Q: The target is a secreted protein from Methylovorus: MKHSWLSAALIAAFLAPLHSQADNSSTAAVQLIEVEDADCAINDGKLITLTNTQPQSGKVVWVDRWYLDKQTADHTKHVLDVEHPSASLGCSITRAGNQHWTIYSVTDLPG
The starting binder is a nanobody, numbered sequentially along its chain: EVQLVESGGGVVQPGGSLRLSCVASRIRVRKTVMAWYRQTPGNQRDWLATILTKDNKDYADSVKGRFTVSRDNAKNTVYLQMNSLRPEDTALYYCRDLLDNYWGQGTLVTVSS

In silico complex, binder last:
Amino acid sequence: MKHSWLSAALIAAFLAPLHSQADNSSTAAVQLIEVEDADCAINDGKLITLTNTQPQSGKVVWVDRWYLDKQTADHTKHVLDVEHPSASLGCSITRAGNQHWTIYSVTDLPG
Amino acid sequence: EVQLVESGGGVVQPGGSLRLSCVASRIRVRKTVMAWYRQTPGNQRDWLATILTKDNKDYADSVKGRFTVSRDNAKNTVYLQMNSLRPEDTALYYCRDLLDNYWGQGTLVTVSS
């Protein structure tokens, strides 16, 4: 688990050290948010959403998926614009085990 | 079906205050991400404020320091407290469930002398 870079998580607003100065401001607008979901609750998990919390302008977000704390090949693109500010990623706990996501990049949508 | 109903709009003088309410039905405001927007004629809706499931709050620069979003989970209601109102704040104000993408009908705020 790469907890160090992270710090990013929830107190979101911002924990990151140095390398993330520009990334912090973009990442603060885009957050991974846990929500209660009946299907995910079957395995005591939560639904993980990727949400643009400041949706005045769109964002292009790439995320990586981690399964049992090992990075998978899943590297997915999400466009979070004014019309669709949130995307569901999946359950934090599946029958096969725990998973989580990290934000690889956030850039502004042209336009 | 989900309903979001805004109220509390009206006519107010510059420098005045209003509190808008957004009452939700068939969703729980504590379990979703709620936001406020406004719209002037001929323009797109502008985002103003967001309140997250854990009560973290974000504001557009144009309203930061003047507007406050809050939530009362027992009343299933989200509020927008608007202070130091200016004529450019005149608009139709909407609440929105960002996760499920539902909109309210809007409540009109007019700031004029």

A: All structures and outcomes here are computed predictions, not assay measurements.

Q: In the first round, is N101H in the binder's CDR3 harmful or helpful?

A: Neither, apparently, in the prediction. Histidine gives up asparagine's hydrogen bond to the target's E83 backbone, while the binder's Y37 and L98 gain bonds to target V82 and S86, which may compensate. The starting sequence remains the working design.

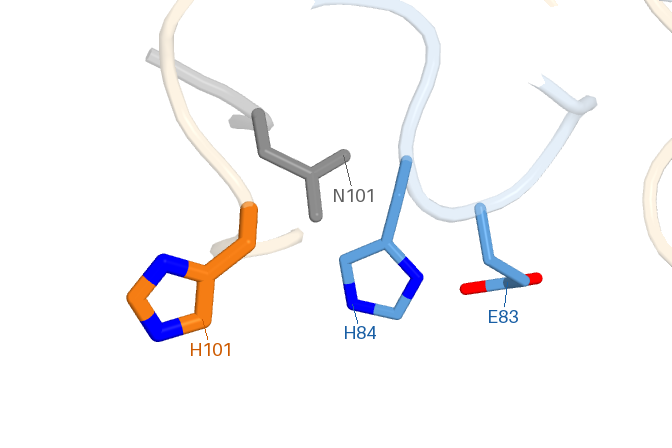
N101H near target E83 and H84, with the old side chain gray, the new one orange and target residues blue. Each close-up shows one of several predicted models, with close polar atoms joined by dashes; some don't hold up in repeat predictions, and the text doesn't count them.

Q: Does T50Y in CDR2 make this a weaker binder?

A: Yes, far weaker by prediction. Threonine rests against the target's T53 and hydrogen-bonds to its backbone. With tyrosine, no reliable complex emerges, perhaps because the ring is too big for so close an approach. T50 stays.

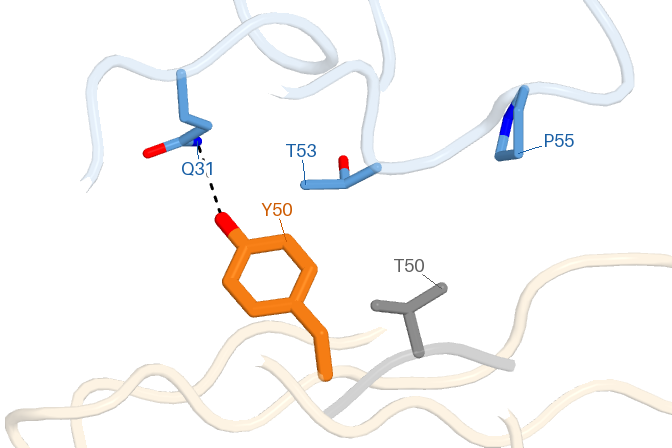
T50Y with target Q31, T53 and P55.

Q: What does V33S in CDR1 do to predicted binding?

A: Negative, and strongly so. Valine only grazes the target's I33, yet the serine variant finds no convincing placement. That slight contact hardly explains the loss, so valine may also support the binder's own loops. It stays.

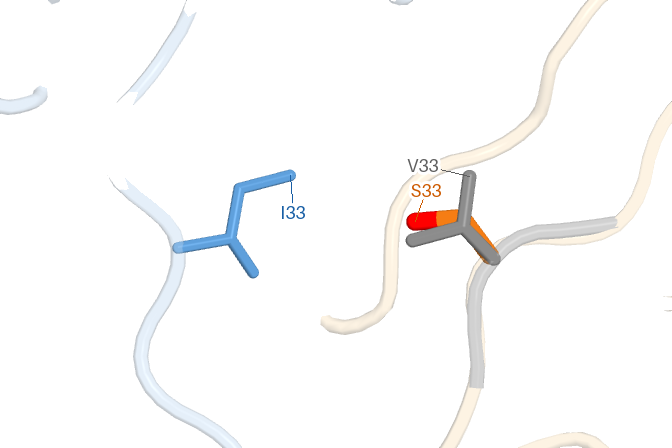
V33S laid onto the earlier design's pose, beside target I33.

Q: Would L52S in CDR2 count as affinity-maturing?

A: No, it sharply erodes predicted affinity. Leucine lies against the target's I33 and T53, and serine leaves the binding mode uncertain. A small, polar side chain probably cannot cover that surface, so L52 remains.

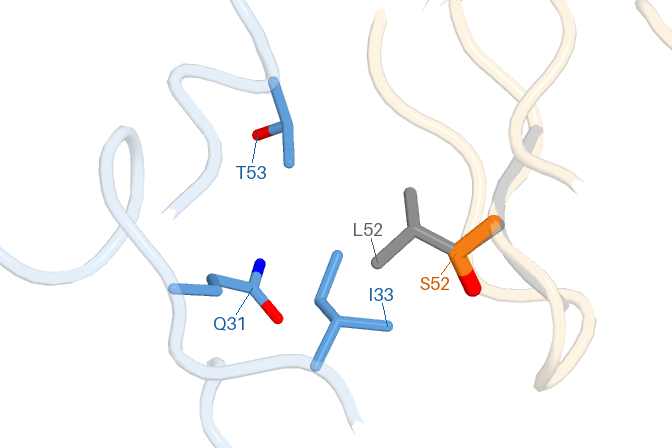
L52S laid onto the earlier design's pose, with target Q31, I33 and T53.

Q: Is L99F in CDR3 harmful or helpful?

A: Very harmful, the prediction suggests. Leucine sits on the target's strand residues V35 and T51. Phenylalanine is also hydrophobic but yields no dependable complex, so its broad ring may fit poorly. It is dropped.

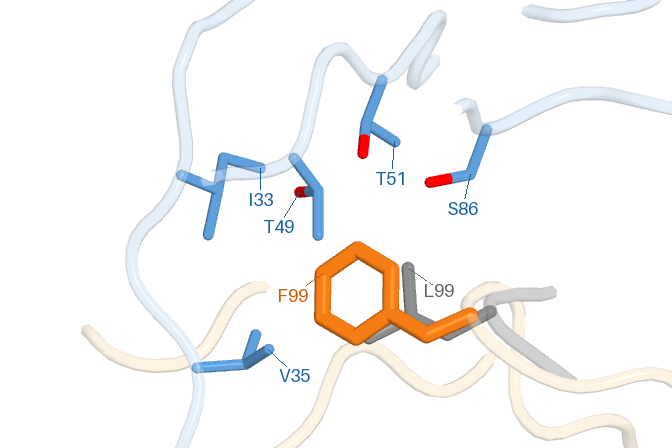
L99F with target I33, V35, T49, T51 and S86.

Q: Does L98V, next door, weaken binding?

A: Yes, modelled binding is much weaker. Leucine meets the target's P85, whereas the valine variant has no trustworthy arrangement on the target. The shorter side chain may fail to reach the proline ring. L98 is kept.

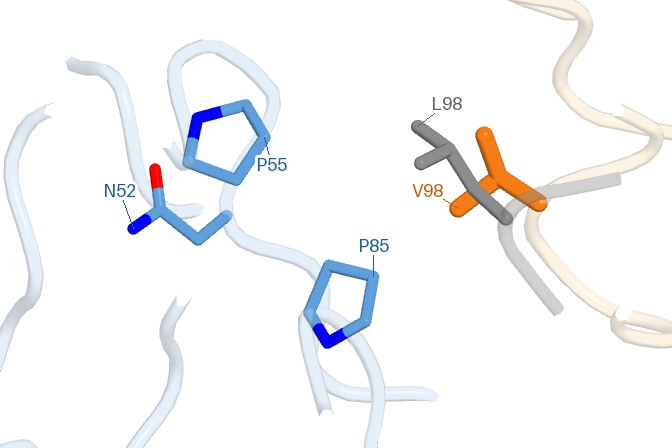
L98V with target N52, P55 and P85.

Q: What is the effect of L99I?

A: Positive, with a large predicted gain. Isoleucine keeps leucine's contacts with target V35 and T51 and adds T49, although the binder's D46 loses a hydrogen bond to target Q56. The two side chains are the same size, so branching nearer the backbone probably suits this strand surface. L99I enters the working design.

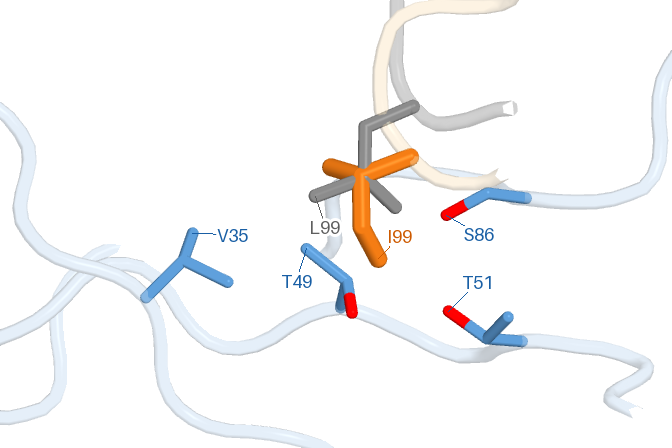
L99I with target V35, T49, T51 and S86.

Q: Would V33F be an affinity-maturing substitution?

A: No, computed affinity falls steeply. In the working design, valine now nestles against the target's I33, and phenylalanine gives no credible complex. Since serine also fares badly, the position seems to need a compact hydrophobic group. V33 stays.

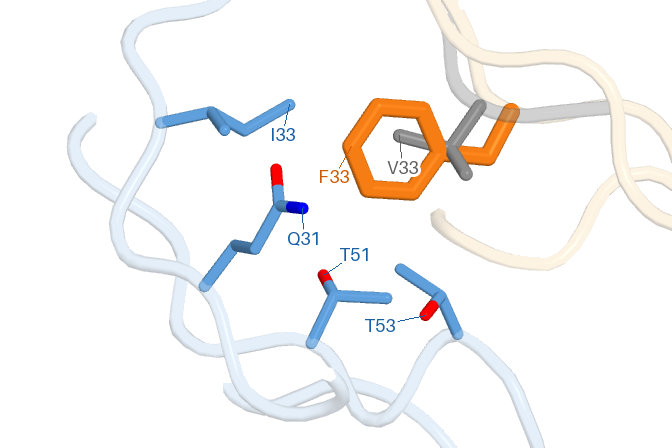
V33F with target Q31, I33, T51 and T53.

Q: Is D58T in CDR2 harmful or helpful?

A: Helpful, according to the prediction. Aspartate at this stage simply leans on the target's Q54. Threonine keeps that contact and adds a hydrogen bond to it, while the binder's N56 gains one to target S26. A neutral hydroxyl, able to donate or accept a bond, may suit the glutamine better. D58T is carried forward.

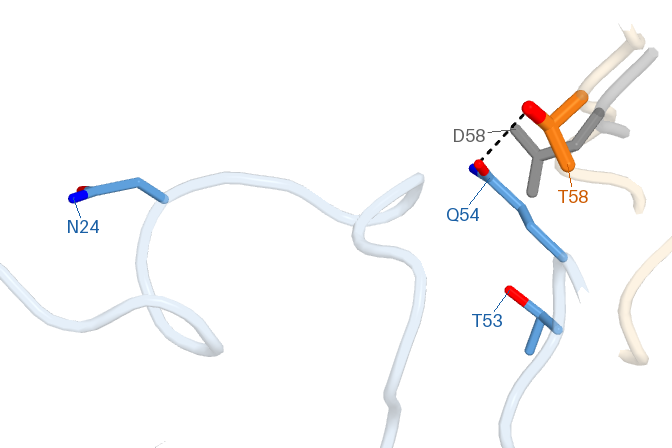
D58T with target N24, T53 and Q54.

Q: Does K31N in CDR1 make the binder weaker?

A: No, it is predicted to be stronger. Lysine forms a salt bridge with the target's E36 in the starting design, but by now only rests against it. Asparagine touches both V35 and E36 and hydrogen-bonds to the E36 backbone. That bond to a strand plausibly outweighs the binder's I99 losing contact with target V35 and T51. K31N joins the working design.

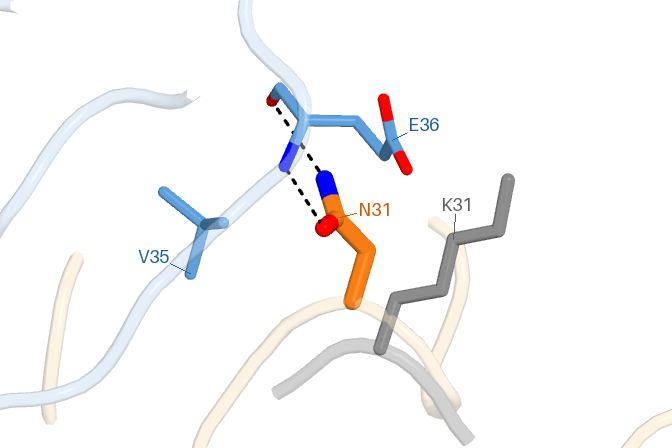
K31N with target V35 and E36.

Q: How does L52D affect binding?

A: Negative, as modelled. Leucine's contacts with target I33 and T53 give way to a faint brush with Q31, and the binder's T58 loses its bond to target Q54. A short, charged group is probably a poor cover for isoleucine. L52 stays.

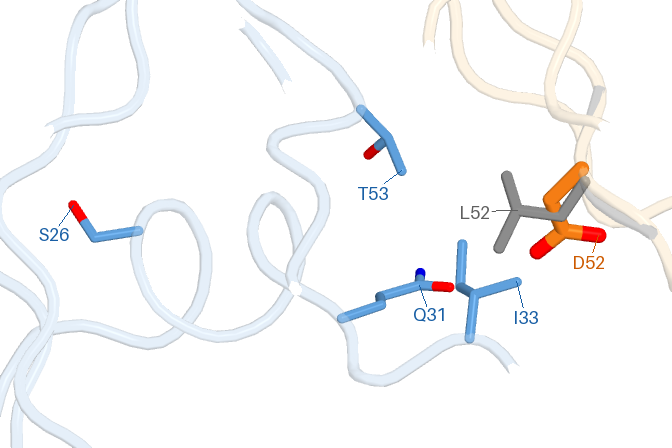
L52D with target S26, Q31, I33 and T53.

Q: Would R96S in CDR3 mature affinity?

A: No, it erodes predicted affinity. Arginine hydrogen-bonds to the backbone of target V82 and E83 and lies along P85. Serine, presumably too short to reach this loop, makes no lasting contact. The binder's L98 also leaves target T53, and new contacts from its Y37 and I99 apparently fall short of compensating. R96 is retained.

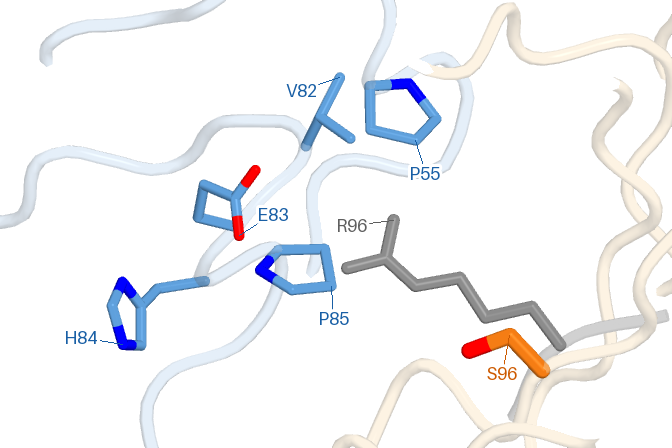
R96S with target P55, V82, E83, H84 and P85.

Q: Is L52M harmful or helpful?

A: Neither, it appears from the prediction. Methionine covers target I33 and T53 just as leucine does, which suggests that a hydrophobic side chain of about this size is what matters. The working design keeps leucine.

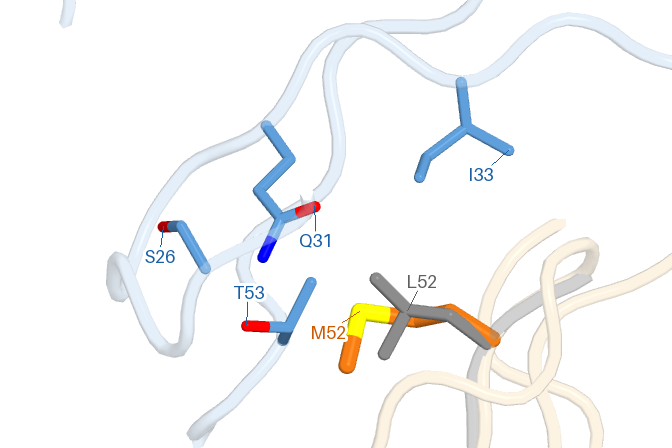
L52M with target S26, Q31, I33 and T53.

Q: Does L98D weaken the binder?

A: Yes, greatly, by prediction. Leucine now spans target T53, P55 and P85, while aspartate retains only P85. The binder's N31 and T58 also lose their bonds to the target's E36 backbone and Q54, despite new contacts for its Y37 and T58. Placing a charge between prolines is probably costly, and the valine result suggests shape matters too. L98 stays.

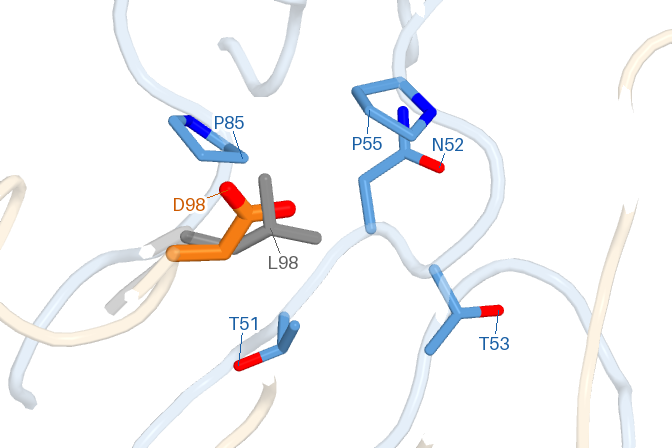
L98D with target T51, N52, T53, P55 and P85.

Q: What is the effect of I99H?

A: Negative, in the computed comparison. Histidine touches target T49 as isoleucine does, and the binder's L98 shifts from target T53 to T51. Those contacts explain little, though together with phenylalanine the result hints that rings fit poorly here. I99 remains.

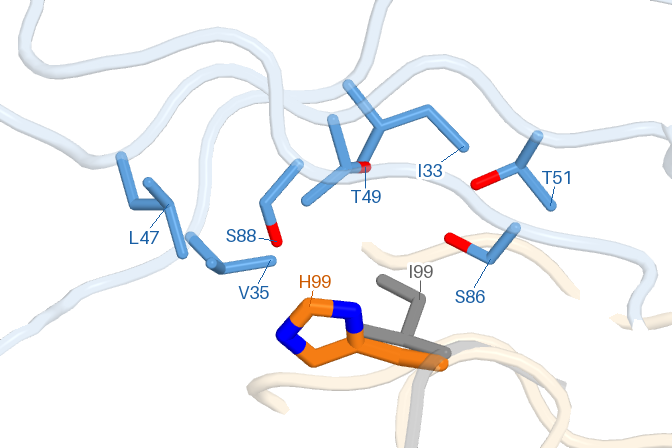
I99H with target I33, V35, L47, T49, T51, S86 and S88.

Q: Would L52R be considered affinity-maturing?

A: No, predicted affinity drops sharply. Replacing the leucine that covers target I33 and T53 leaves no well-defined complex. With serine and aspartate also losing and methionine tolerated, this patch seems to reject polar groups and either charge. L52 is kept.

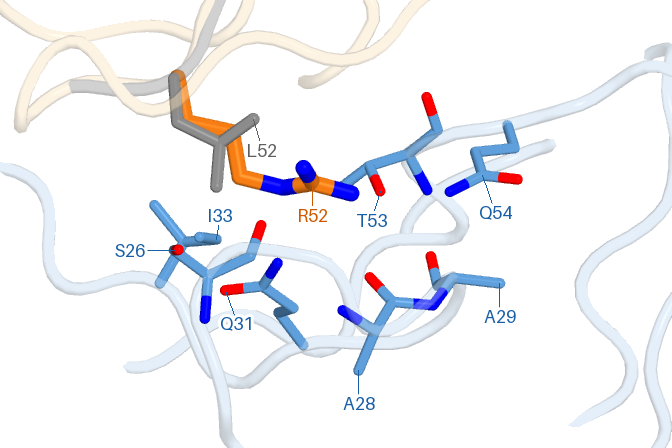
L52R laid onto the earlier design's pose, with target S26, A28, A29, Q31, I33, T53 and Q54.

Q: Is N31L harmful or helpful?

A: Very harmful, going by the prediction. Leucine only skims target V35 and E36, and its side chain cannot make asparagine's bond to the E36 backbone. The binder's I99 regains target V35 and T51, but that seems a poor trade for the polar anchor. N31 stays.

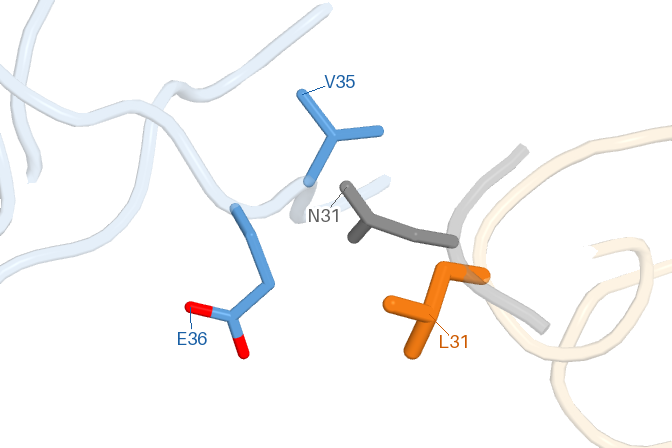
N31L with target V35 and E36.

Q: Which design is best overall?

A: The one carrying L99I, D58T and K31N, which has a confidently modelled interface and is predicted to bind far better than the start. Its sequence is: EVQLVESGGGVVQPGGSLRLSCVASRIRVRNTVMAWYRQTPGNQRDWLATILTKDNKTYADSVKGRFTVSRDNAKNTVYLQMNSLRPEDTALYYCRDLIDNYWGQGTLVTVSS

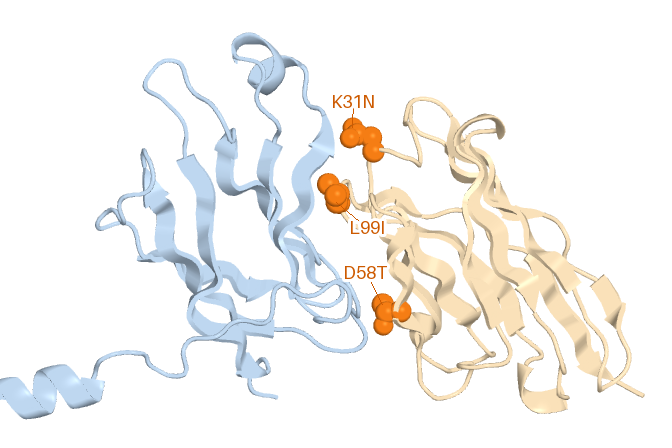
The final complex, with the target pale blue, the binder pale orange and side chains that differ from the start as orange spheres.

Q: What does this target want from a binder?

A: The predictions favor closely fitted, nonaromatic hydrophobic side chains at the center. That means valine at binder position 33 against target I33, leucine or methionine at 52 over I33 and T53, leucine at 98 across T53, P55 and P85, and isoleucine at 99 by T49.

Around them, the predictions favor hydrogen bonds, mostly to the target's backbone: from the binder's N31 to E36, T50 to T53, R96 to V82 and E83, and T58 to Q54. The binder's W47 lies along target Q54 to Q56 and its N56 bonds to S26, but neither is varied, while position 101 tolerates histidine.

They disfavor rings at binder positions 33, 50 and 99, smaller side chains at 33, 96 and 98, polar or charged groups at 52, aspartate at 98, and trading the hydrogen-bonding amide at 31 for leucine.